Designing a minibinder against a cell division protein

The site on this cell division protein poses a problem of shape complementarity. It is largely nonpolar, made of a leucine-rich helix beside loops bearing phenylalanines, and offers few polar side chains to fix a partner's orientation. A binder must cover this uneven surface without crowding it.

Target: MALIHLETFIQAPAARCFDLSLNVDAHSQSLSKSHERPVAGVTSGMMKLGDTVTWEATHFGIRQHLTSEITVYKRPTRFTDEMVKGAFHEIKHSHEFVPQSEGTLMIDEFRFRAPLGVLGRLAEMLFLTQYMKKQLLIRNAYLKQTAEAEEVRAI

Starting binder, 89 residues: NLMKRINAAKARYSLRVLARVSRRVFSSGKLTPEGERVLRREFREFRDALEVLLAKATNPGSTDEEVDAARQEAGMRAMRAAIALDRNT

Folding the sequences together gives this model.
Amino acid sequence: MALIHLETFIQAPAARCFDLSLNVDAHSQSLSKSHERPVAGVTSGMMKLGDTVTWEATHFGIRQHLTSEITVYKRPTRFTDEMVKGAFHEIKHSHEFVPQSEGTLMIDEFRFRAPLGVLGRLAEMLFLTQYMKKQLLIRNAYLKQTAEAEEVRAI
Amino acid sequence: NLMKRINAAKARYSLRVLARVSRRVFSSGKLTPEGERVLRREFREFRDALEVLLAKATNPGSTDEEVDAARQEAGMRAMRAAIALDRNT
Repeated sequence: MALIHLETFIQAPAARCFDLSLNVDAHSQSLSKSHERPVAGVTSGMMKLGDTVTWEATHFGIRQHLTSEITVYKRPTRFTDEMVKGAFHEIKHSHEFVPQSEGTLMIDEFRFRAPLGVLGRLAEMLFLTQYMKKQLLIRNAYLKQTAEAEEVRAI
Repeated sequence: NLMKRINAAKARYSLRVLARVSRRVFSSGKLTPEGERVLRREFREFRDALEVLLAKATNPGSTDEEVDAARQEAGMRAMRAAIALDRNT
């Protein structure tokens, strides 16, 4: 079991950060270099409790599908998505949005369990946690830039 | 260099584990010819990447960047091998 904890300060209201994080179109844009696109479930717009989306992406030179479900939804403070089908044994990603005086502290708790027995444990030891952290940082940088740009326009 | 010794240990351990898994998988009699070809390729590529990591980690002339790049490549190959094993067994 691996855990990645990230905190990102975003100069935008918590509700905007929350909504942008659940926008399927924004997610596709945030990780476009891995060719990630929705192919089933909610393929555009906003996800809500119980919604699923199947992502097609290329990781490690291999095209993969991963299906996630929104299992906790408490706008605008938190939501959780969990893998229901994919190459990992377990993925659970909790999102929390804490209002602050000049913006929002976005907190990510990303839990995953290495796929596929002992070879997966070798991948975890050598590489996988740092790879997953990098992907999350790329996503979070995009969300920060987009939320902050939209907030400037609204003022 | 402590980080080099750690990476050499990771490479040696991983090579032993891969050898054991390889023996078990290819002696099972349960693979299709295509599945066997894919797994042998992915396991060979993973083994080769681990040997590069070991070579870099045990060479005093290697930079930390070279060792780190070799570790990342070996990890990517481990992930590919894990996925291939799941898909073909």

Binder helices 1 and 2 lie against the target helix around L119, L122 and L126, while helix 3 also reaches target F60, I62 and P115. All structures and binding changes here are computed, not measured, and reflect how favorably each interface is predicted. Every variant is built on and compared with the reference, the best design up to that point. Substitutions are always in the binder.

1. V17L with M79L leaves the modelled interface about level. In helix 1, L17 meets target V118 and L122 as valine did. In helix 3, L79 keeps target F60, P115 and L128 but loses A123. Both substitutions preserve nonpolar character, which may explain the tolerance. The starting design remains the reference.

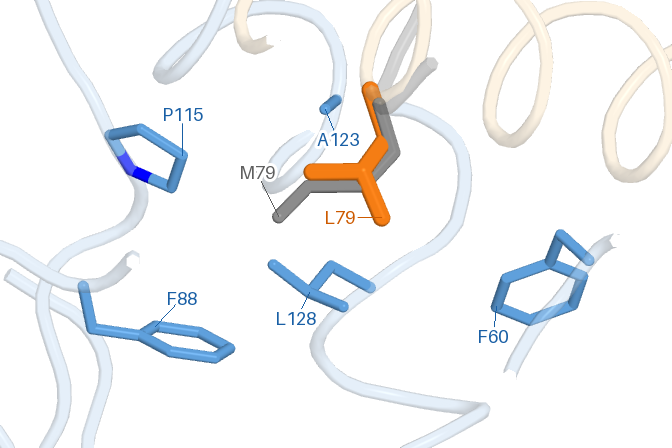
M79L beside target F60, P115, A123 and L128, with the old side chain gray, the new one orange and target residues blue. Throughout, dashed lines are the polar contacts of just the one model drawn; the text follows the consensus of the predictions, so the two can differ.

2. A74M with A82F ranks far lower. Both alanines are in helix 3, where A74 grazes target L126 and A82 rests on L119. The variant has no reliable predicted placement, so its contacts cannot be read, but added bulk may keep the helix from seating.

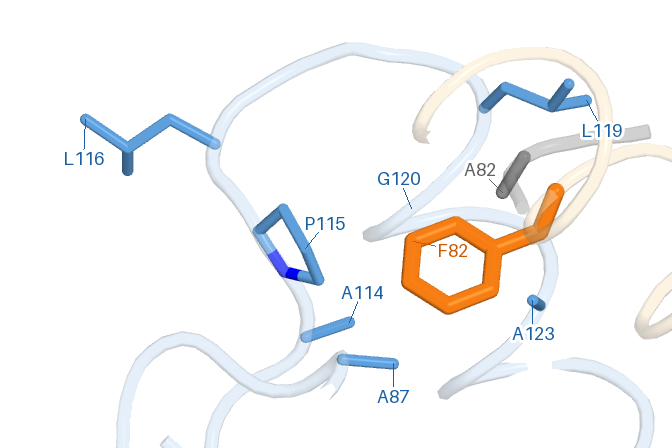
A82F with target P115, L119 and G120.

3. A74Y with R87Y has a strongly negative predicted effect. Tyrosine replaces both the small side chain near target L126 and the helix 3 arginine that hydrogen-bonds to the backbone of target R63. Again no dependable complex emerges. Enlargement at position 74 is the feature shared with variant 2, though neither variant isolates it.

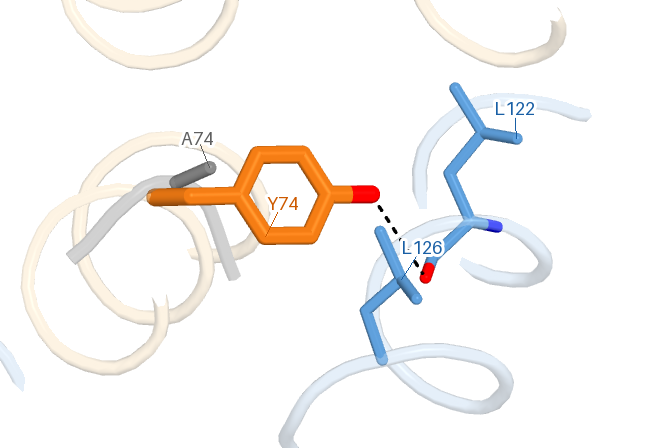
A74Y with target L122 and L126.

4. With S14I and I83W, the modelled interface deteriorates. I14 in helix 1 extends from target L122 to M125 and L126. W83 in helix 3 keeps I62, adds F60, Q64 and A87, and hydrogen-bonds to the A87 backbone. Binder L85 gains target L119, but binder Y13 loses L122 and V21 loses L119. The larger side chains may win their contacts by displacing helix 1.

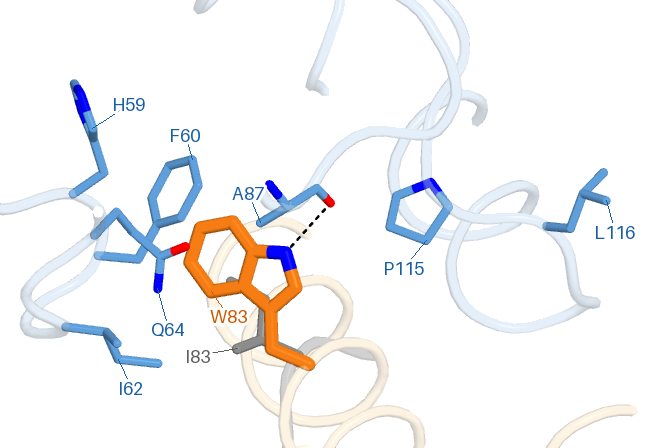
I83W with target F60, I62, Q64 and A87.

5. V17L with F43Y ranks higher and becomes the reference. L17 still touches target V118 and L122, and Y43 in helix 2 retains L119. Binder V21 shifts from L119 to V118, while L85 picks up L119. A subtle repacking around the target helix is plausible, but the contacts do not show which substitution matters.

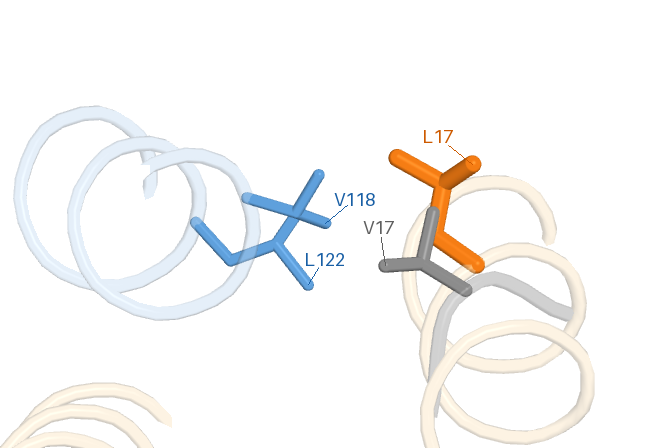
V17L with target V118 and L122.

6. The predicted effect of A82L with L85T is negative. In helix 3, L82 spreads from target L119 to P115, L116 and G120, while the smaller, polar T85 trades L119 for L116. Binder M79 loses P115 and A123, and R71 no longer packs against L126. Leucine may wedge the helix away from its other partners. Neither substitution is kept.

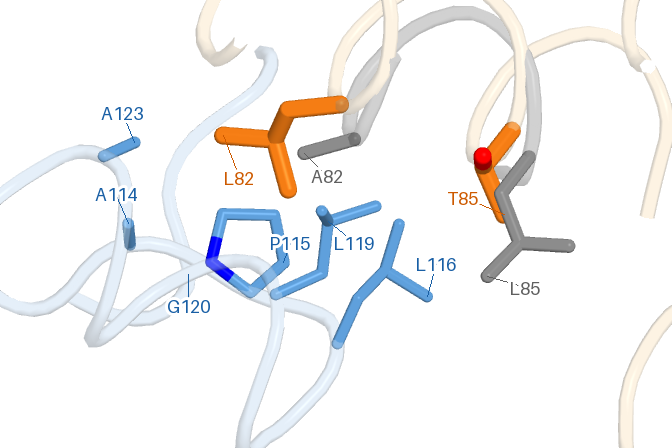
A82L and L85T with target P115, L116, L119 and G120.

7. K10P with Y43Q makes the modelled interface much worse. P10 keeps target M125 but loses L126, and Q43 gives up the aromatic contact with L119. Binder Y13 also loses M125, and F46 loses L126. Proline can distort helix 1, and glutamine is a poor partner for leucine, so either could contribute.

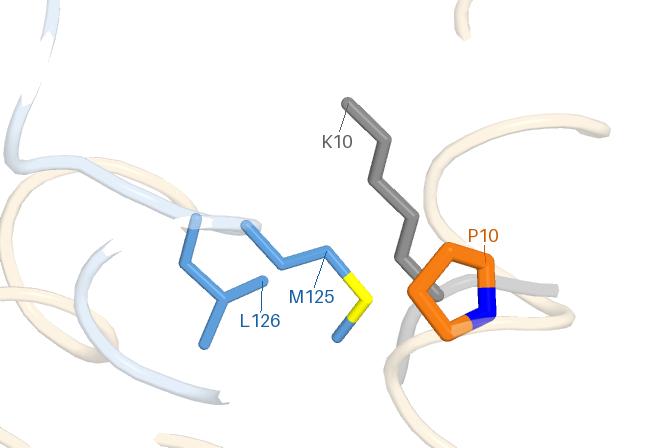
K10P with target M125 and L126.

8. With L18F and L53F, the modelled interface improves, and both are carried forward. F18 in helix 1 settles against target L119, which leucine only brushed, while F53 in helix 2 remains at the margin of L126. Binder L17, F46 and L85 lose contact with L122, L126 and L119, respectively. Fuller aromatic cover of L119 may outweigh these losses, although F18 is not tested alone.

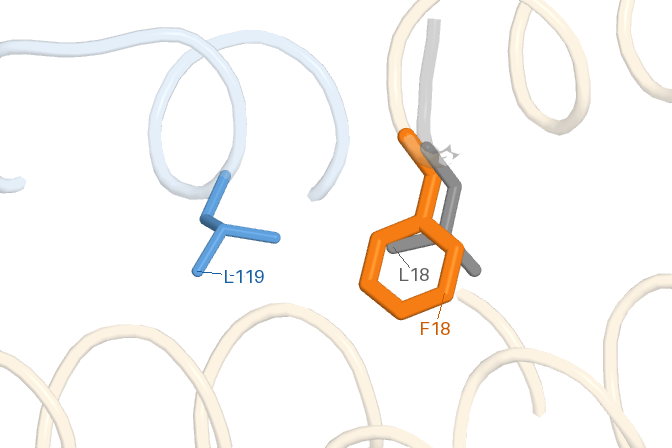
L18F with target L119.

9. M76V with R87W ranks lower than this reference. V76 in helix 3 still meets target F60 and F127, and W87 exchanges the hydrogen bond to the R63 backbone for packing on I62. Binder R80 gains a hydrogen bond to the G61 backbone, while I83 loses F60. Short, branched valine may suit both the helix and the two aromatic rings less well than flexible methionine.

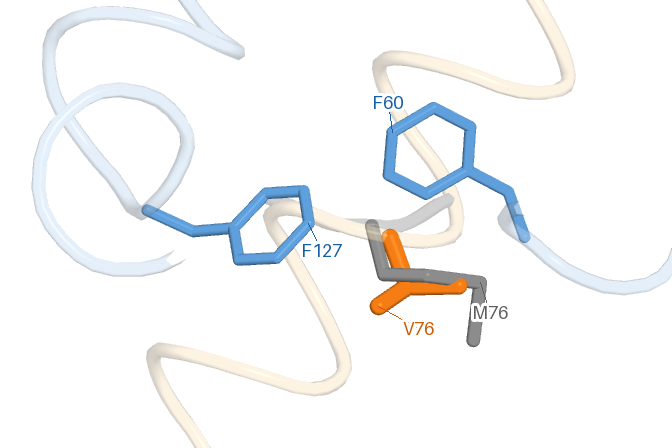
M76V with target F60 and F127.

10. For M76Q with R80L, the predicted effect is sharply negative. Q76 remains against target F60 and F127 but presents them with a polar amide. L80 still touches F60 and I62, yet cannot make arginine's hydrogen bond to the F60 backbone. Binder I83 loses both F60 and I62, suggesting that this end of helix 3 loosens.

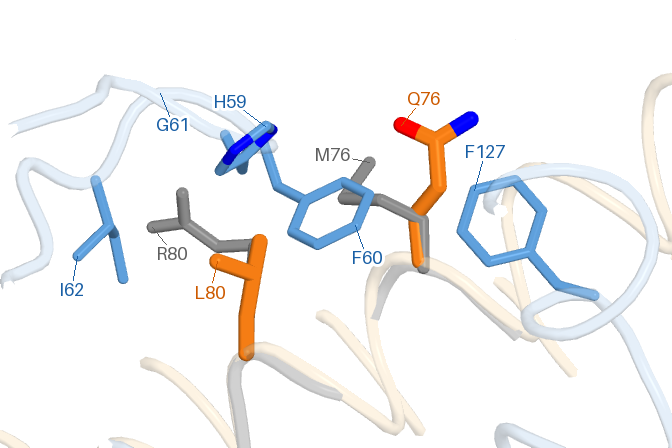
R80L and M76Q with target F60, I62 and F127.

11. E45G with R87W has a positive predicted effect, giving a new reference. Position 45 in helix 2 makes no lasting target contact as either residue. W87 again swaps the R63 backbone bond for packing on I62, and binder M79 gains target A114. Since W87 also appears in variant 9, valine looks the likelier liability there, though an indirect benefit from G45 could also explain the difference.

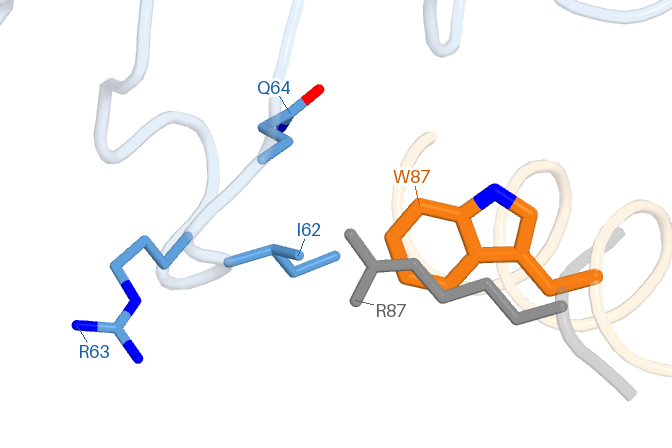
R87W with target I62, R63 and Q64.

12. S27T with S62A produces no appreciable predicted change. Binder position 27 in helix 1 and position 62 in a loop have no persistent target contact before or after, consistent with the neutral result. The reference stands.

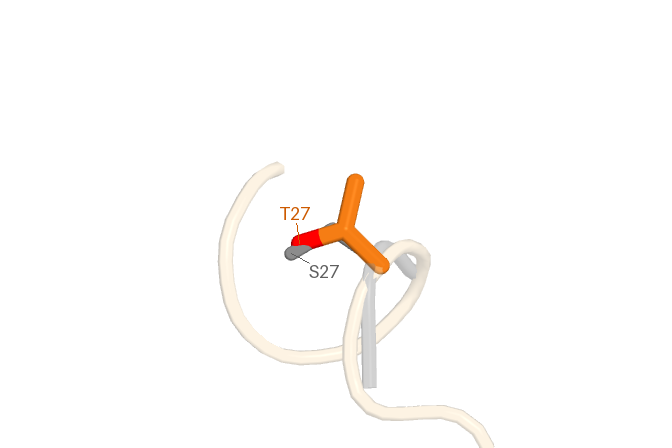
S27T, with no target residue close enough to draw.

13. A81L with A82H ranks far below the reference. Both helix 3 alanines sit against target L119, and A82 also touches P115. The variant cannot be placed with confidence. Larger side chains, one of them polar, probably fit badly where the two chains approach so closely.

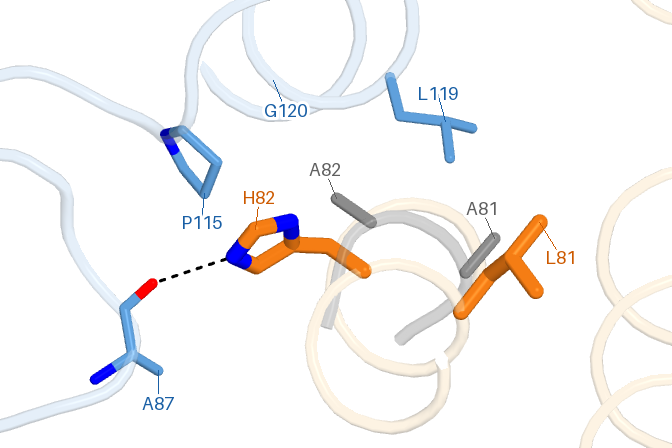
A82H and A81L with target P115, L119 and G120.

14. The modelled interface deteriorates with L15M and N59D. Neither position, in helix 1 and a loop respectively, holds a steady target contact before or after. Binder M79 loses target A114, but the contacts offer no clear reason why these substitutions matter.

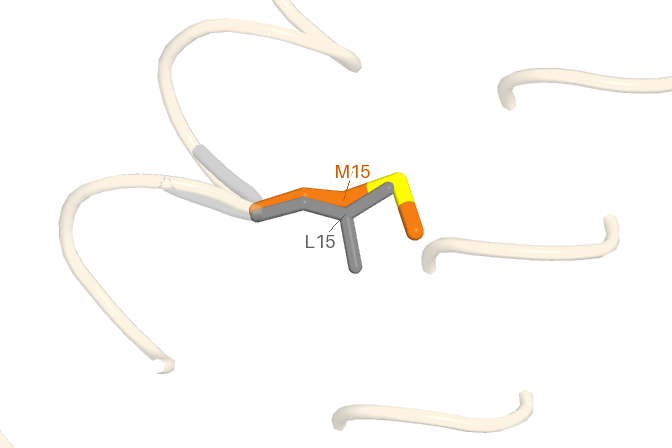
L15M, with no target residue near enough to show.

15. A82Y with I83T causes a large predicted decline. Y82 touches only the target residues that alanine already reaches, P115 and L119. T83 keeps I62 but loses F60 and A87. Binder A78 also loses L122, and M79 loses F88 and A114. Crowding at 82 and reduced nonpolar cover at 83 could each unsettle helix 3.

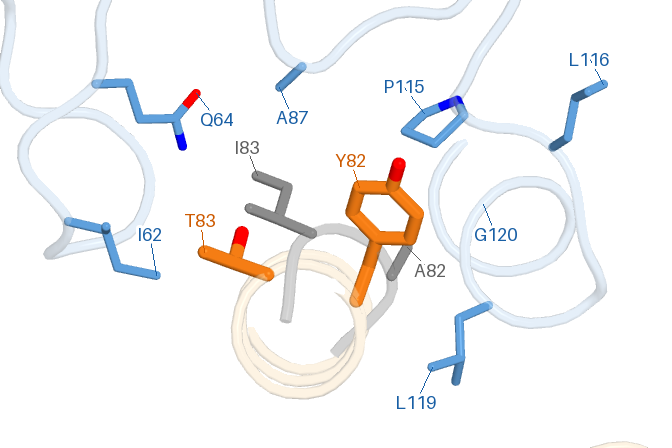
A82Y and I83T with target I62, A87, P115 and L119.

16. F46Y with A74M ranks much lower. In the reference, F46 in helix 2 lies against target L119 and L122, and A74 skims L126. No trustworthy arrangement is predicted for the variant. Burying a hydroxyl among leucines may be costly, and the result also matches the earlier enlargements at 74.

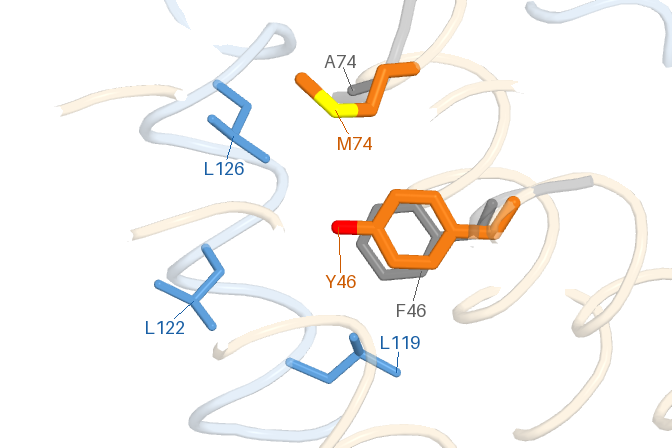
F46Y and A74M with target L119, L122 and L126.

17. With L50I and R71K, the modelled interface deteriorates markedly. I50 in helix 2 loses a faint contact with target L126. K71 in helix 3 still packs on L126 but lacks arginine's hydrogen bonds to that residue's backbone and to Q130. Contacts also reshuffle along the target helix: binder Y43 and F46 lose L119, for example, while V21 gains it. Lysine preserves the charge, so arginine's hydrogen-bonding geometry may be what counts.

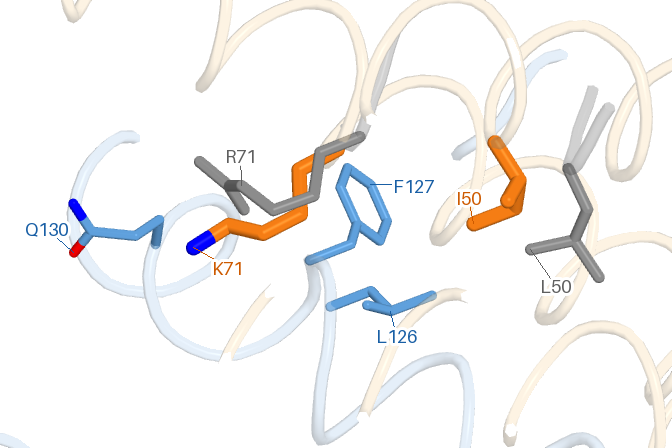
R71K and L50I with target L126, F127 and Q130.

The best design overall is variant 11, which carries V17L, L18F, F43Y, E45G, L53F and R87W. It ranks far above the starting design, and its interface is predicted with confidence.

Final binder: NLMKRINAAKARYSLRLFARVSRRVFSSGKLTPEGERVLRREYRGFRDALEVFLAKATNPGSTDEEVDAARQEAGMRAMRAAIALDWNT

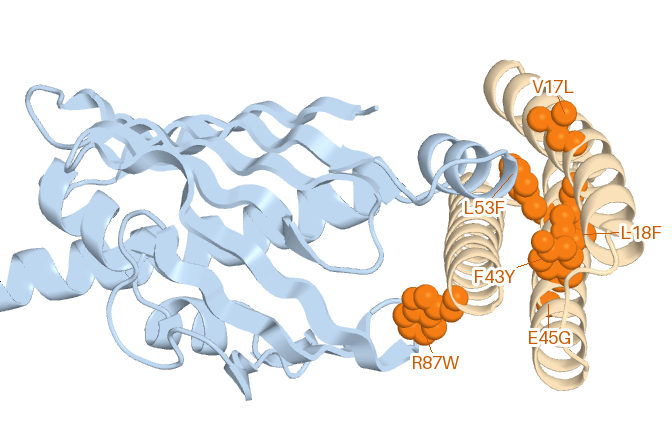
The final complex, with the target pale blue, the binder pale orange and side chains that differ from the start as orange spheres.

The predictions favor nonpolar and aromatic cover of the target helix. Binder L17 and V21 meet target V118, binder F18, Y43 and F46 surround L119, and binder Y13, L17 and F46 cover L122. On helix 3, they favor flexible M76 against target F60 and F127, M79 between F60, F88 and P115, and medium-sized I83 and aromatic W87 against I62. Arginines at binder positions 71 and 80 appear to anchor this packing through hydrogen bonds to target Q130 and the backbones of L126 and F60.

The predictions also favor keeping alanine at binder positions 74 and 82, where every enlargement accompanies a lower rank, and probably at 81. They argue against polar replacements at 76 and 83, glutamine at 43, proline at 10 and removing either anchoring arginine. Because all substitutions come in pairs, these preferences are inferences, firmest for the small side chains at 74 and 82.